# Fitting a minibinder to carboxy-S-adenosyl-L-methionine synthase

This site on bacterial carboxy-S-adenosyl-L-methionine synthase poses a mixed chemical problem. Aromatic and aliphatic side chains lie close to aspartates and lysines, so a binder must cover nonpolar surface while compensating any charged group that it strips of water. Here, mutations in a 63-residue helical minibinder are compared with the reference, meaning the best design so far. All structures and binding outcomes are computed predictions, not measurements.

Target sequence: MQEIINSDKVFREKLENLPDFEFNTKVAGVFDDMVSRSVPFYDELQRMTSELAGNYAQFGTNVYDLGCSTGTTMLLMDKTIQDGIKFIGIDDSEEMIIKCKEKLDNFKLNRDIELQMADFTKKVPVENASVVAMVLVLQFIRPIHRLDIVRKIYNGMVKNGVFIFIEKILAEQKSFNREYIDYYYDFKRRNNYSELEISQKREALENVLIPYKTSENITMLQDAGFKEVEVFFRWYNFTGIIAKKL

Starting binder and initial reference: MTADQLLKRSFSNRHYEAMSAVIENNMDIYGGLVQRVDDSEDGSDETKELFLELEAMLFGEIF

Modelled complex:
């Protein structure tokens, strides 16, 4: 604890200034619960992401979790990735980084983990990376920035590194897209979402949540320089994609 | 603190922007709960419970 306090002076000052630590813990707990209930096969997706990360992580390189939120992906990747590989978690808000650090500290991992704050529309500080994971992040970023972000990821990766990309998507054909969305709401209802938690006016999200089609995400990855791109998971309006830098 | 202030301080900026847009476009659904958060005594158990309810509803929309 004292070593962490001395080396993490900035985070300690932010933690001490939080208005209510117990309340913020509950807020983070609700976040984790809702993500797990909102993403079909979330546990399997995270397990597969960790499995792929373990296979491609290279000694002496970095592993990035871009948009790390509360740190769930890094916790799982720690189980599969060999020693001698540093993790770097990045999120765009100081408050989320604080929540991530608190959660990771509770697990007392024997891993070199660095947490950074960055707005990906301004900088993408990826370097010496053998694995970059981005789980449900680009859908919240305006499309005009997406290719530039992915290019910066590509440029910061080592040869034979992989970008693992989980994303909500639109169906290729408009007629199937409505059906996929209806099945997604049925999924949420099966996972104990109340009708008050589910809006029935999807048009309200058009300018805020802007998913690409799978084909558009693949094209974006190829335009950034990735030569080998593979869909490893698909559930109606969600995909997992792995892209390799040769 | 208002609901907007609590959302902004609680989540990643990308999530806050999505949640804010959902509220603005659906005031008929969220306006009452937002007002109840804003009217409640700052730091009270009532504010905290109302905000946790709002959080759960908004996550159902942005994913």
């Amino acid at each position: 604890m004292q070593e962490i306090i001395n080396s993490d002076k900035v985070f300690r000052e932010k933690l001490e200034n939080l208005p209510d630590f117990e309340f913020n813990t509950k807020v983070a707990g609700v976040f984790d619960d809702m993500v797990s209930r909102s993403v079909p096969f979330y546990d399997e997706l995270q397990r597969m992401t960790s499995e792929l990360a373990g296979n491609y992580a290279q000694f002496g390189t970095n592993v990035y979790d871009l948009g790390c939120s509360t740190g769930t992906t890094m916790l799982l990747m720690d189980k599969t990735i060999q020693d001698g590989i540093k993790f770097i978690g990045i999120d765009d808000s100081e408050e989320m980084i604080i929540k991530c650090k608190e959660k990771l500290d509770n697990f007392k991992l024997n891993r070199d983990i660095e947490l950074q704050m960055a707005d990906f529309t301004k900088k993408v500080p990826v370097e010496n990376a053998s694995v970059v994971a981005m789980v449900l992040v680009l859908q919240f970023i305006r499309p005009i920035h997406r290719l530039d972000i992915v290019r910066k990821i590509y440029n910061g990766m080592v040869k034979n590194g992989v970008f693992i990309f989980i994303e909500k998507i639109l169906a290729e054909q408009k007629s199937f897209n409505r059906e996929y969305i209806d099945y997604y709401y049925d999924f949420k209802r099966r996972n104990n979402y109340s009708e008050l938690e589910i809006s029935q006016k999807r048009e309200a999200l058009e300018n805020v949540l802007i998913p690409y089609k799978t084909s558009e995400n693949i094209t974006m990855l190829q335009d950034a320089g990735f030569k080998e791109v593979e869909v490893f998971f698909r559930w109606y309006n969600f995909t997992g994609i792995i892209a390799k830098k040769l | 603190m208002t609901a907007d202030q609590l959302l902004k301080r609680s989540f990643s900026n990308r999530h806050y922007e999505a949640m804010s847009a959902v509220i603005e476009n659906n005031m008929d659904i969220y306006g009452g709960l937002v007002q109840r958060v804003d009217d409640s005594e700052d730091g009270s158990d009532e504010t905290k419970e109302l905000f946790l309810e709002l959080e759960a509803m908004l996550f159902g929309e942005i994913f």

## Step 1: R14K and G60Y

The binder's Arg14, in helix 2, forms salt bridges with target Asp91 and Asp92, hydrogen-bonds to Ser69 and the Gly67 backbone, and lies against Val137 and Phe140. Binder Gly60, in helix 4, makes a backbone hydrogen bond to target Lys188.

The pair is predicted to be damaging and is dropped. No reliable bound structure emerges. Lysine keeps the charge but may not reproduce arginine's spread of hydrogen bonds, although this step alone cannot separate the mutations.

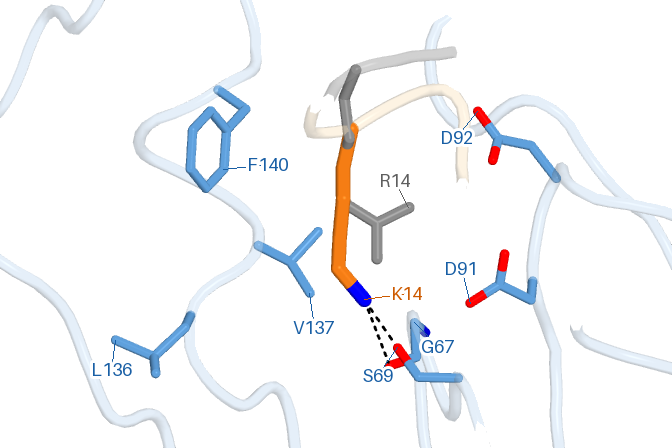
R14K near target Asp91, Asp92 and Phe140, with the old side chain gray, the new one orange and target residues blue. Here and below, any dashes link polar atoms that lie close in one sampled model; only those that persist from model to model count as bonds in the text.

## Step 2: G60Y

Binder Gly60, whose backbone bonds to target Lys188, now changes alone. The mutation is predicted to be tolerated, and the reference stands. Tyrosine keeps that bond and rests against target Tyr185, Lys188 and Gln200 without evident benefit. By inference, R14K caused the loss in step 1.

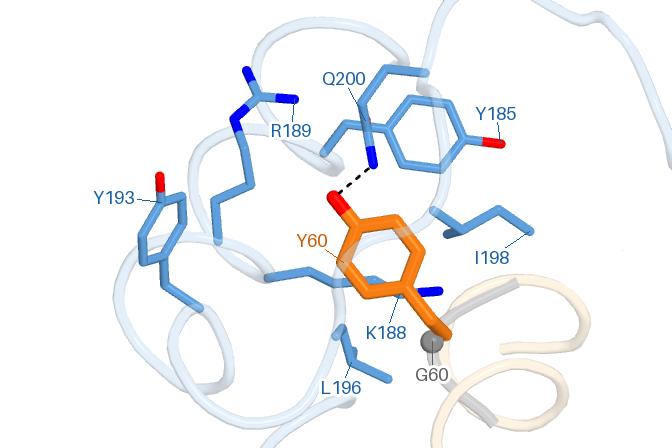
G60Y beside target Tyr185, Lys188 and Gln200.

## Step 3: R14W and E55P

Tryptophan replaces the arginine that pairs with the target's aspartates. Proline replaces Glu55 in binder helix 4, which touches target Val27 and Val30 and hydrogen-bonds to the Phe31 backbone.

This variant is predicted to bind more weakly and is set aside. Its placement is uncertain, and either mutation could be responsible: tryptophan cannot form salt bridges, and proline tends to disrupt helices.

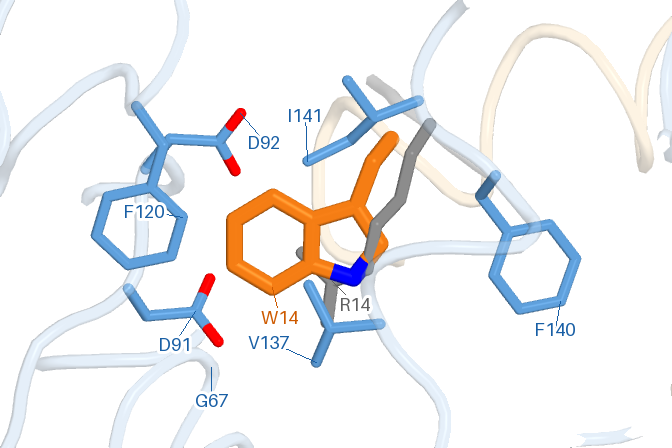
R14W among target Asp91, Asp92, Val137 and Phe140.

## Step 4: M1W and H15W

The binder's terminal Met1 has no lasting target contact, whereas His15, in helix 2, sits against target Phe31 and Phe140.

Weaker binding is predicted, so neither tryptophan is kept. There is no dependable structure to inspect. Crowding at position 15 is plausible, but a contribution from M1W cannot be excluded.

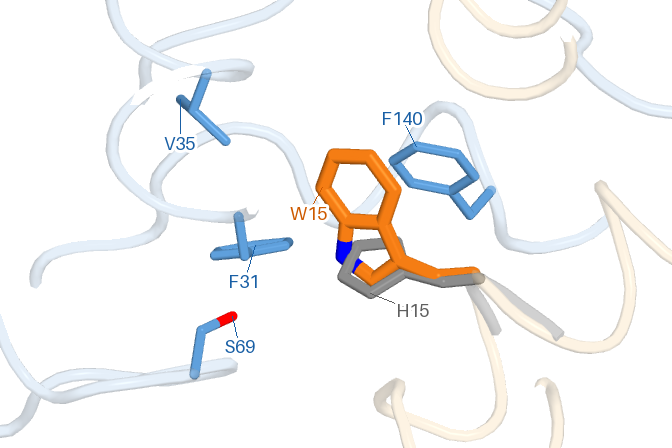
H15W near target Phe31, Val35 and Phe140.

## Step 5: R14F and E61Q

Binder Arg14, the partner of target Asp91 and Asp92, becomes phenylalanine. Glu61, in binder helix 4, hydrogen-bonds to the side chain and backbone of target Ser199 and becomes glutamine.

The combination is predicted to be damaging, leaving the reference in place. The new contacts are unresolved, but a nonpolar ring would presumably leave the aspartates uncompensated.

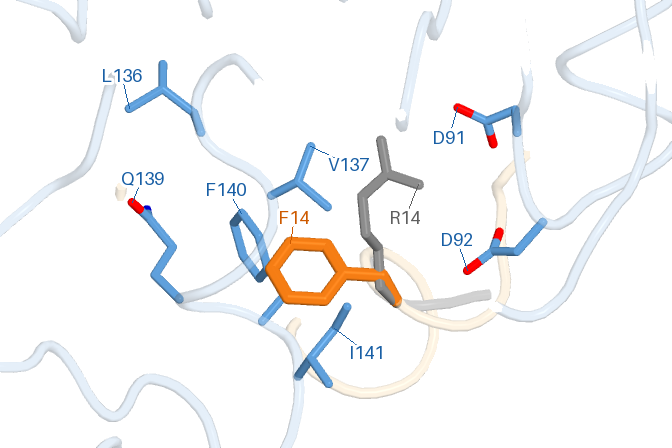
R14F laid onto the reference pose, near target Asp91, Asp92 and Phe140.

## Step 6: D28S and E61Q

Asp28, in binder helix 3, only grazes target Lys201. It changes together with Glu61, the partner of target Ser199.

The variant is predicted to bind more weakly and is discarded. No trustworthy binding geometry is available. Both mutations remove a negative charge, and Glu61's closer involvement makes it a suspect, but neither is tested alone.

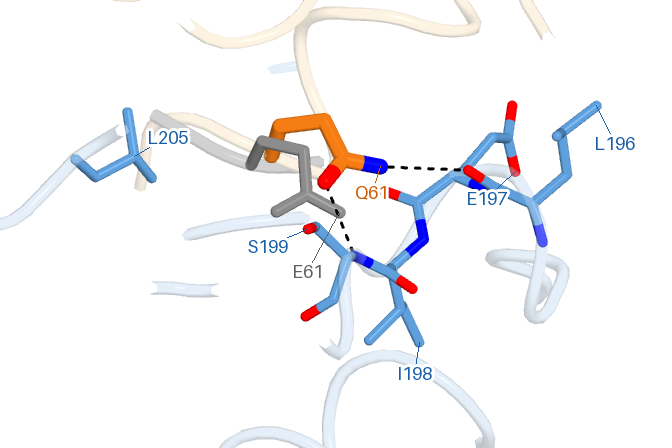
E61Q beside target Ile198, Ser199 and Leu205.

## Step 7: S12H

Ser12, in the loop before binder helix 2, hydrogen-bonds to target Asp91. Histidine here is predicted to be damaging, so serine stays. Although the variant cannot be placed with confidence, a reasonable inference is that a small hydroxyl reaches the aspartate where a ring fits poorly.

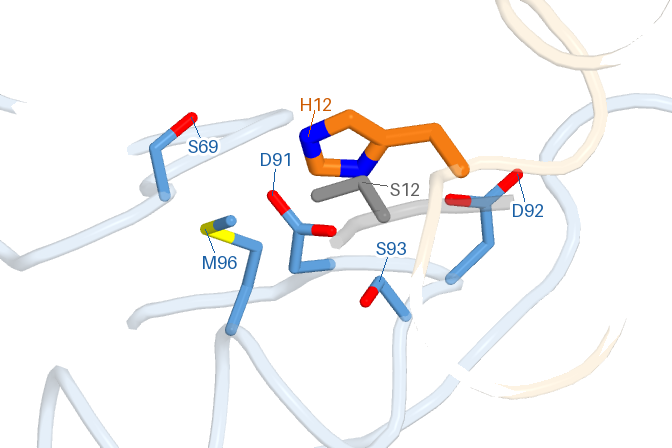
S12H near target Asp91, Asp92 and Ser93.

## Step 8: S10Q and E55S

Ser10, in binder helix 1, bonds through its backbone to target Lys99. Binder Glu55 lies against target Val27 and Val30 and bonds to the Phe31 backbone.

The variant is predicted to bind far more tightly and becomes the reference. Gln10 keeps the backbone bond and adds a side-chain hydrogen bond to Lys99. Ser55 only brushes Val30, and binder Phe11 loses contact with target Phe31. The gain may reflect glutamine's longer reach, removal of a carboxylate from nonpolar surroundings, or both.

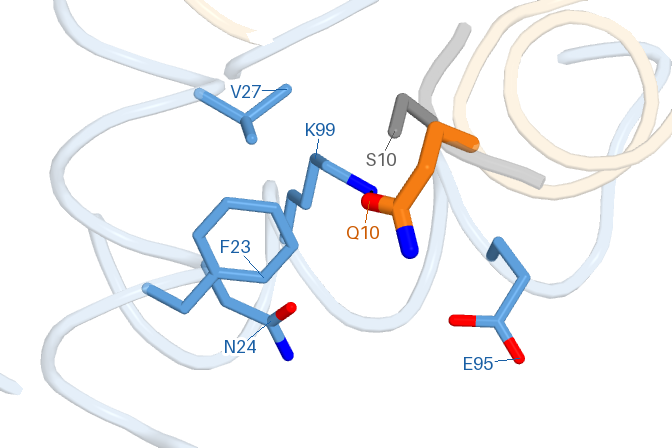
S10Q with target Asn24, Val27 and Lys99.

## Step 9: Q10D and A21E

Acidic residues replace binder Gln10, which bonds to target Lys99, and Ala21, which touches target Val208 from helix 2.

The prediction is for much weaker binding, and both are rejected. The bound arrangement is unclear. Aspartate may be too short to replace glutamine, while glutamate would bring bulk and charge to a nonpolar contact.

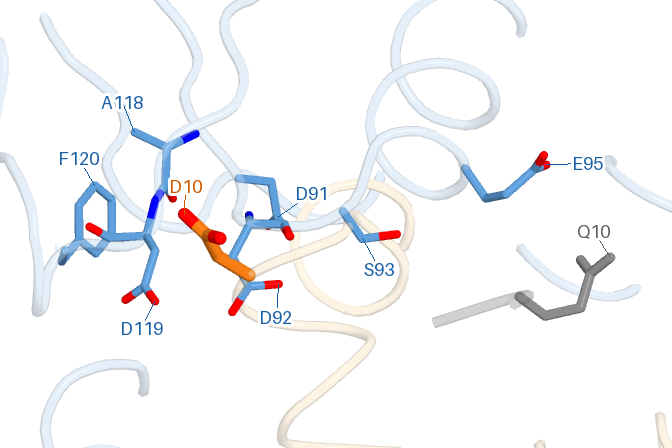
Q10D laid onto the reference pose, with target Asp91, Asp92 and Glu95.

## Step 10: G60S

Serine adds a small side chain at binder Gly60, whose backbone bonds to target Lys188. Predicted binding is essentially unchanged, and the reference keeps glycine. The same bond persists, consistent with an interaction that needs no particular side chain.

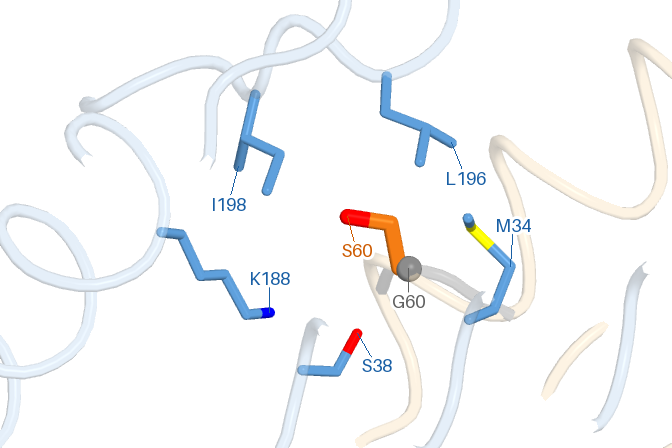
G60S near target Met34, Ser38 and Lys188.

## Step 11: R9K and F59L

Arg9, in binder helix 1, makes glancing contact with target Ser93 and Glu95. Phe59, in binder helix 4, rests on target Phe31 and Met34.

Together the mutations are predicted to be strongly advantageous, and both enter the reference. Lys9 settles against Glu95, while Leu59 touches target Val30 as well as Phe31 and Met34. Binder Phe11 regains target Phe31 but loses its backbone bond to Ser93, and binder Met57 meets target Glu197. Leucine may fit this patch better and lysine may suit the nearby acid, but their shares are unknown.

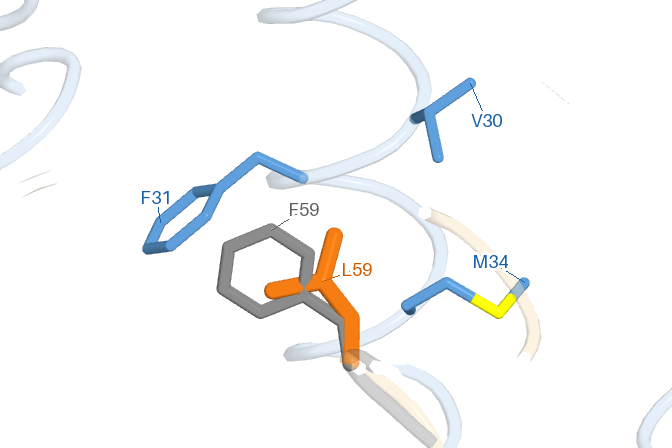
F59L against target Val30, Phe31 and Met34.

## Step 12: F11Y and A21G

The binder's loop residue Phe11 covers target Val27 and Phe31, and its Ala21 meets target Val208.

This pair is predicted to be severely damaging and is not retained. The binder shifts, with Tyr11 merely skimming target Ser93 and Met96 and Gly21 making no stable contact. Binder Lys48 and Phe51 both leave target Phe23. The added hydroxyl may be unwelcome on nonpolar surface, and glycine may loosen helix 2.

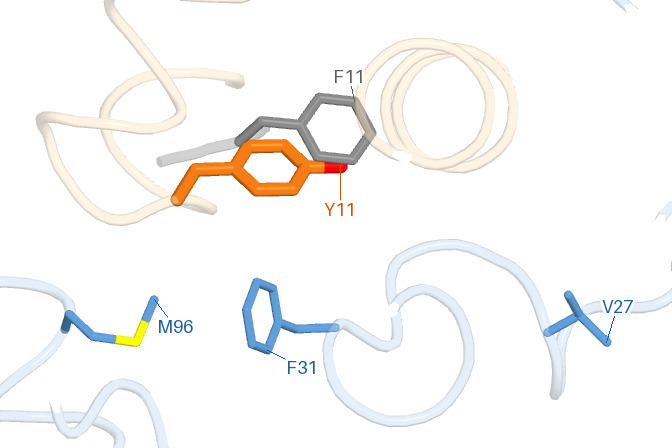
F11Y near target Val27, Phe31 and Met96.

## Step 13: R14H and E61H

Histidines replace binder Arg14, which bridges target Asp91 and Asp92, and binder Glu61, which now contacts target Ser199 and Leu205.

Binding is predicted to be far weaker, so the reference holds. In a shifted complex, His14 bonds to Asp92 and touches target Phe140, but the salt bridges are gone. His61 contacts target Lys188, Tyr193, Ile198 and Leu205, while binder Gln10, Phe11 and Ala21 lose contacts. Histidine, shorter and mostly neutral, probably cannot replace arginine, though E61H may also contribute.

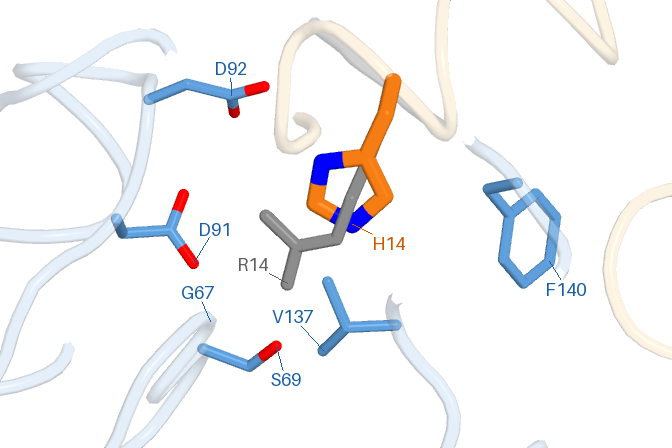
R14H among target Ser69, Asp91, Asp92 and Phe140.

## Step 14: T47Q

Thr47, in binder helix 4, makes no persistent contact with the target. Glutamine is predicted to be advantageous and is carried into the reference.

Gln47 has no regular target partner either. Binder Met57 loses contact with target Glu197, and binder Glu61 loses its bond to the target's Ser199 backbone. These contacts do not explain the gain, although glutamine's greater helix propensity might.

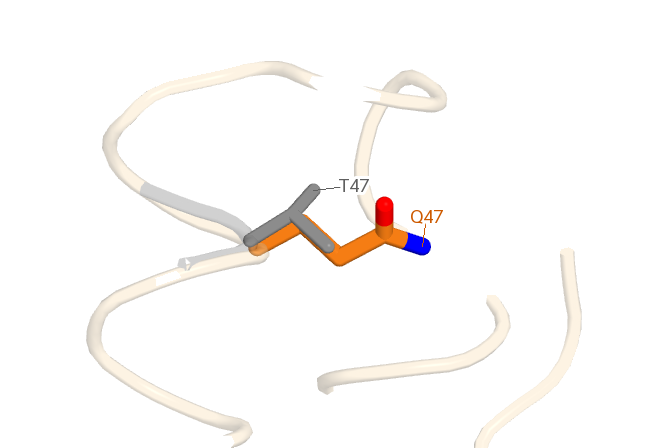
T47Q, with no target residue close enough to be drawn.

## Step 15: S12Y and E61Y

Binder Ser12 bonds to target Asp91, while binder Glu61 now lies against target Ala204 and Leu205.

With both tyrosines, the design is predicted to bind more weakly and is not adopted. Tyr12 exchanges the Asp91 bond for a backbone bond to target Ser93, and Tyr61 only grazes target Lys188, Lys201 and Arg202. Binder Gln10 also loses a bond to target Asn24. As in step 7, a ring may be too large at position 12, but its effect is not isolated here.

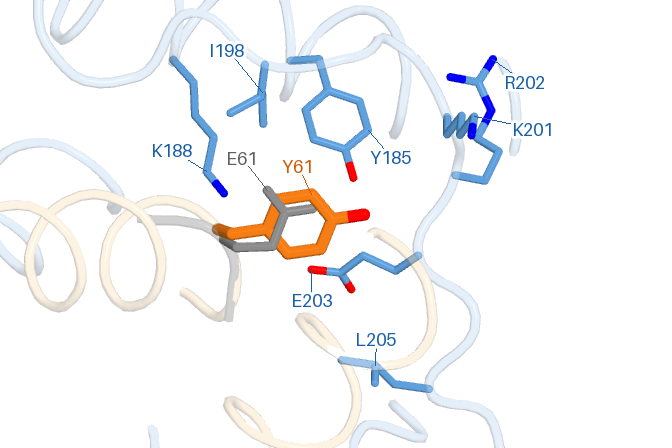
E61Y near target Lys188, Lys201, Arg202 and Leu205.

## Step 16: A21S

Binder Ala21, in contact with target Val208, gains a hydroxyl. The mutation is predicted to be neutral, and alanine remains in the reference. Ser21 preserves the contact, probably because it is similarly small, and binder Met57 picks up target Leu196.

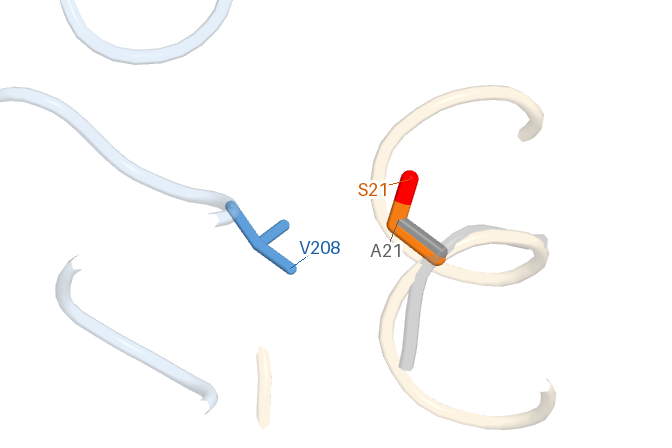
A21S beside target Val208.

## What the target wants from a binder

The best design comes from step 14. It carries R9K, S10Q, T47Q, E55S and F59L and is predicted to bind far more tightly than the start.

Final sequence: MTADQLLKKQFSNRHYEAMSAVIENNMDIYGGLVQRVDDSEDGSDEQKELFLELSAMLLGEIF

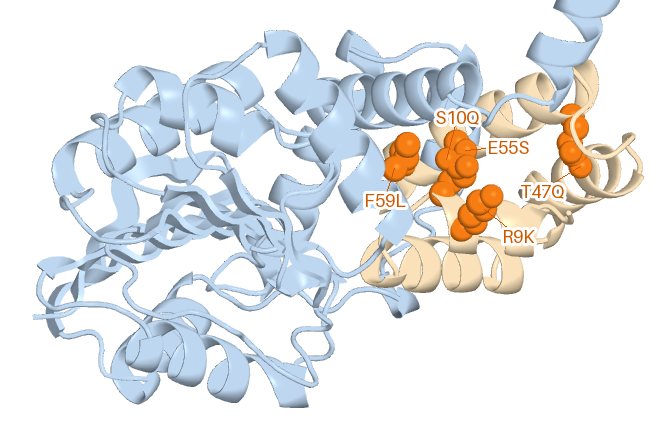
The whole final complex, with the target pale blue, the binder pale orange and side chains that differ from the start as orange spheres.

At the target's Asp91 and Asp92, the predictions favor arginine at binder position 14 and a small hydrogen-bonding serine at 12. Every variant replacing either fares worse, though only S12H is tested alone. Nearby, the favored design sets Lys9 against target Glu95 and bonds Gln10 to target Asn24 and Lys99.

On the nonpolar surface, the predictions favor well-fitted hydrophobic groups. Binder Phe11, Phe51, Leu52 and Leu59 cover the target stretch from Phe23 to Met34. Binder His15, Ala18, Ile62 and Phe63 gather around target Phe140, and the Phe63 backbone bonds to target Lys168 and Tyr184.

Elsewhere on the binder, the favored choices are alanine or serine at 21, glutamine at 47, serine at 55 and glutamate at 61, while position 60 accepts glycine, serine or tyrosine. The predictions argue against rings at 12 and 14 and, on the less direct evidence of paired mutations, against tyrosine at 11, tryptophan at 15, acids at 10 and 21, and helix-weakening residues at 21 and 55.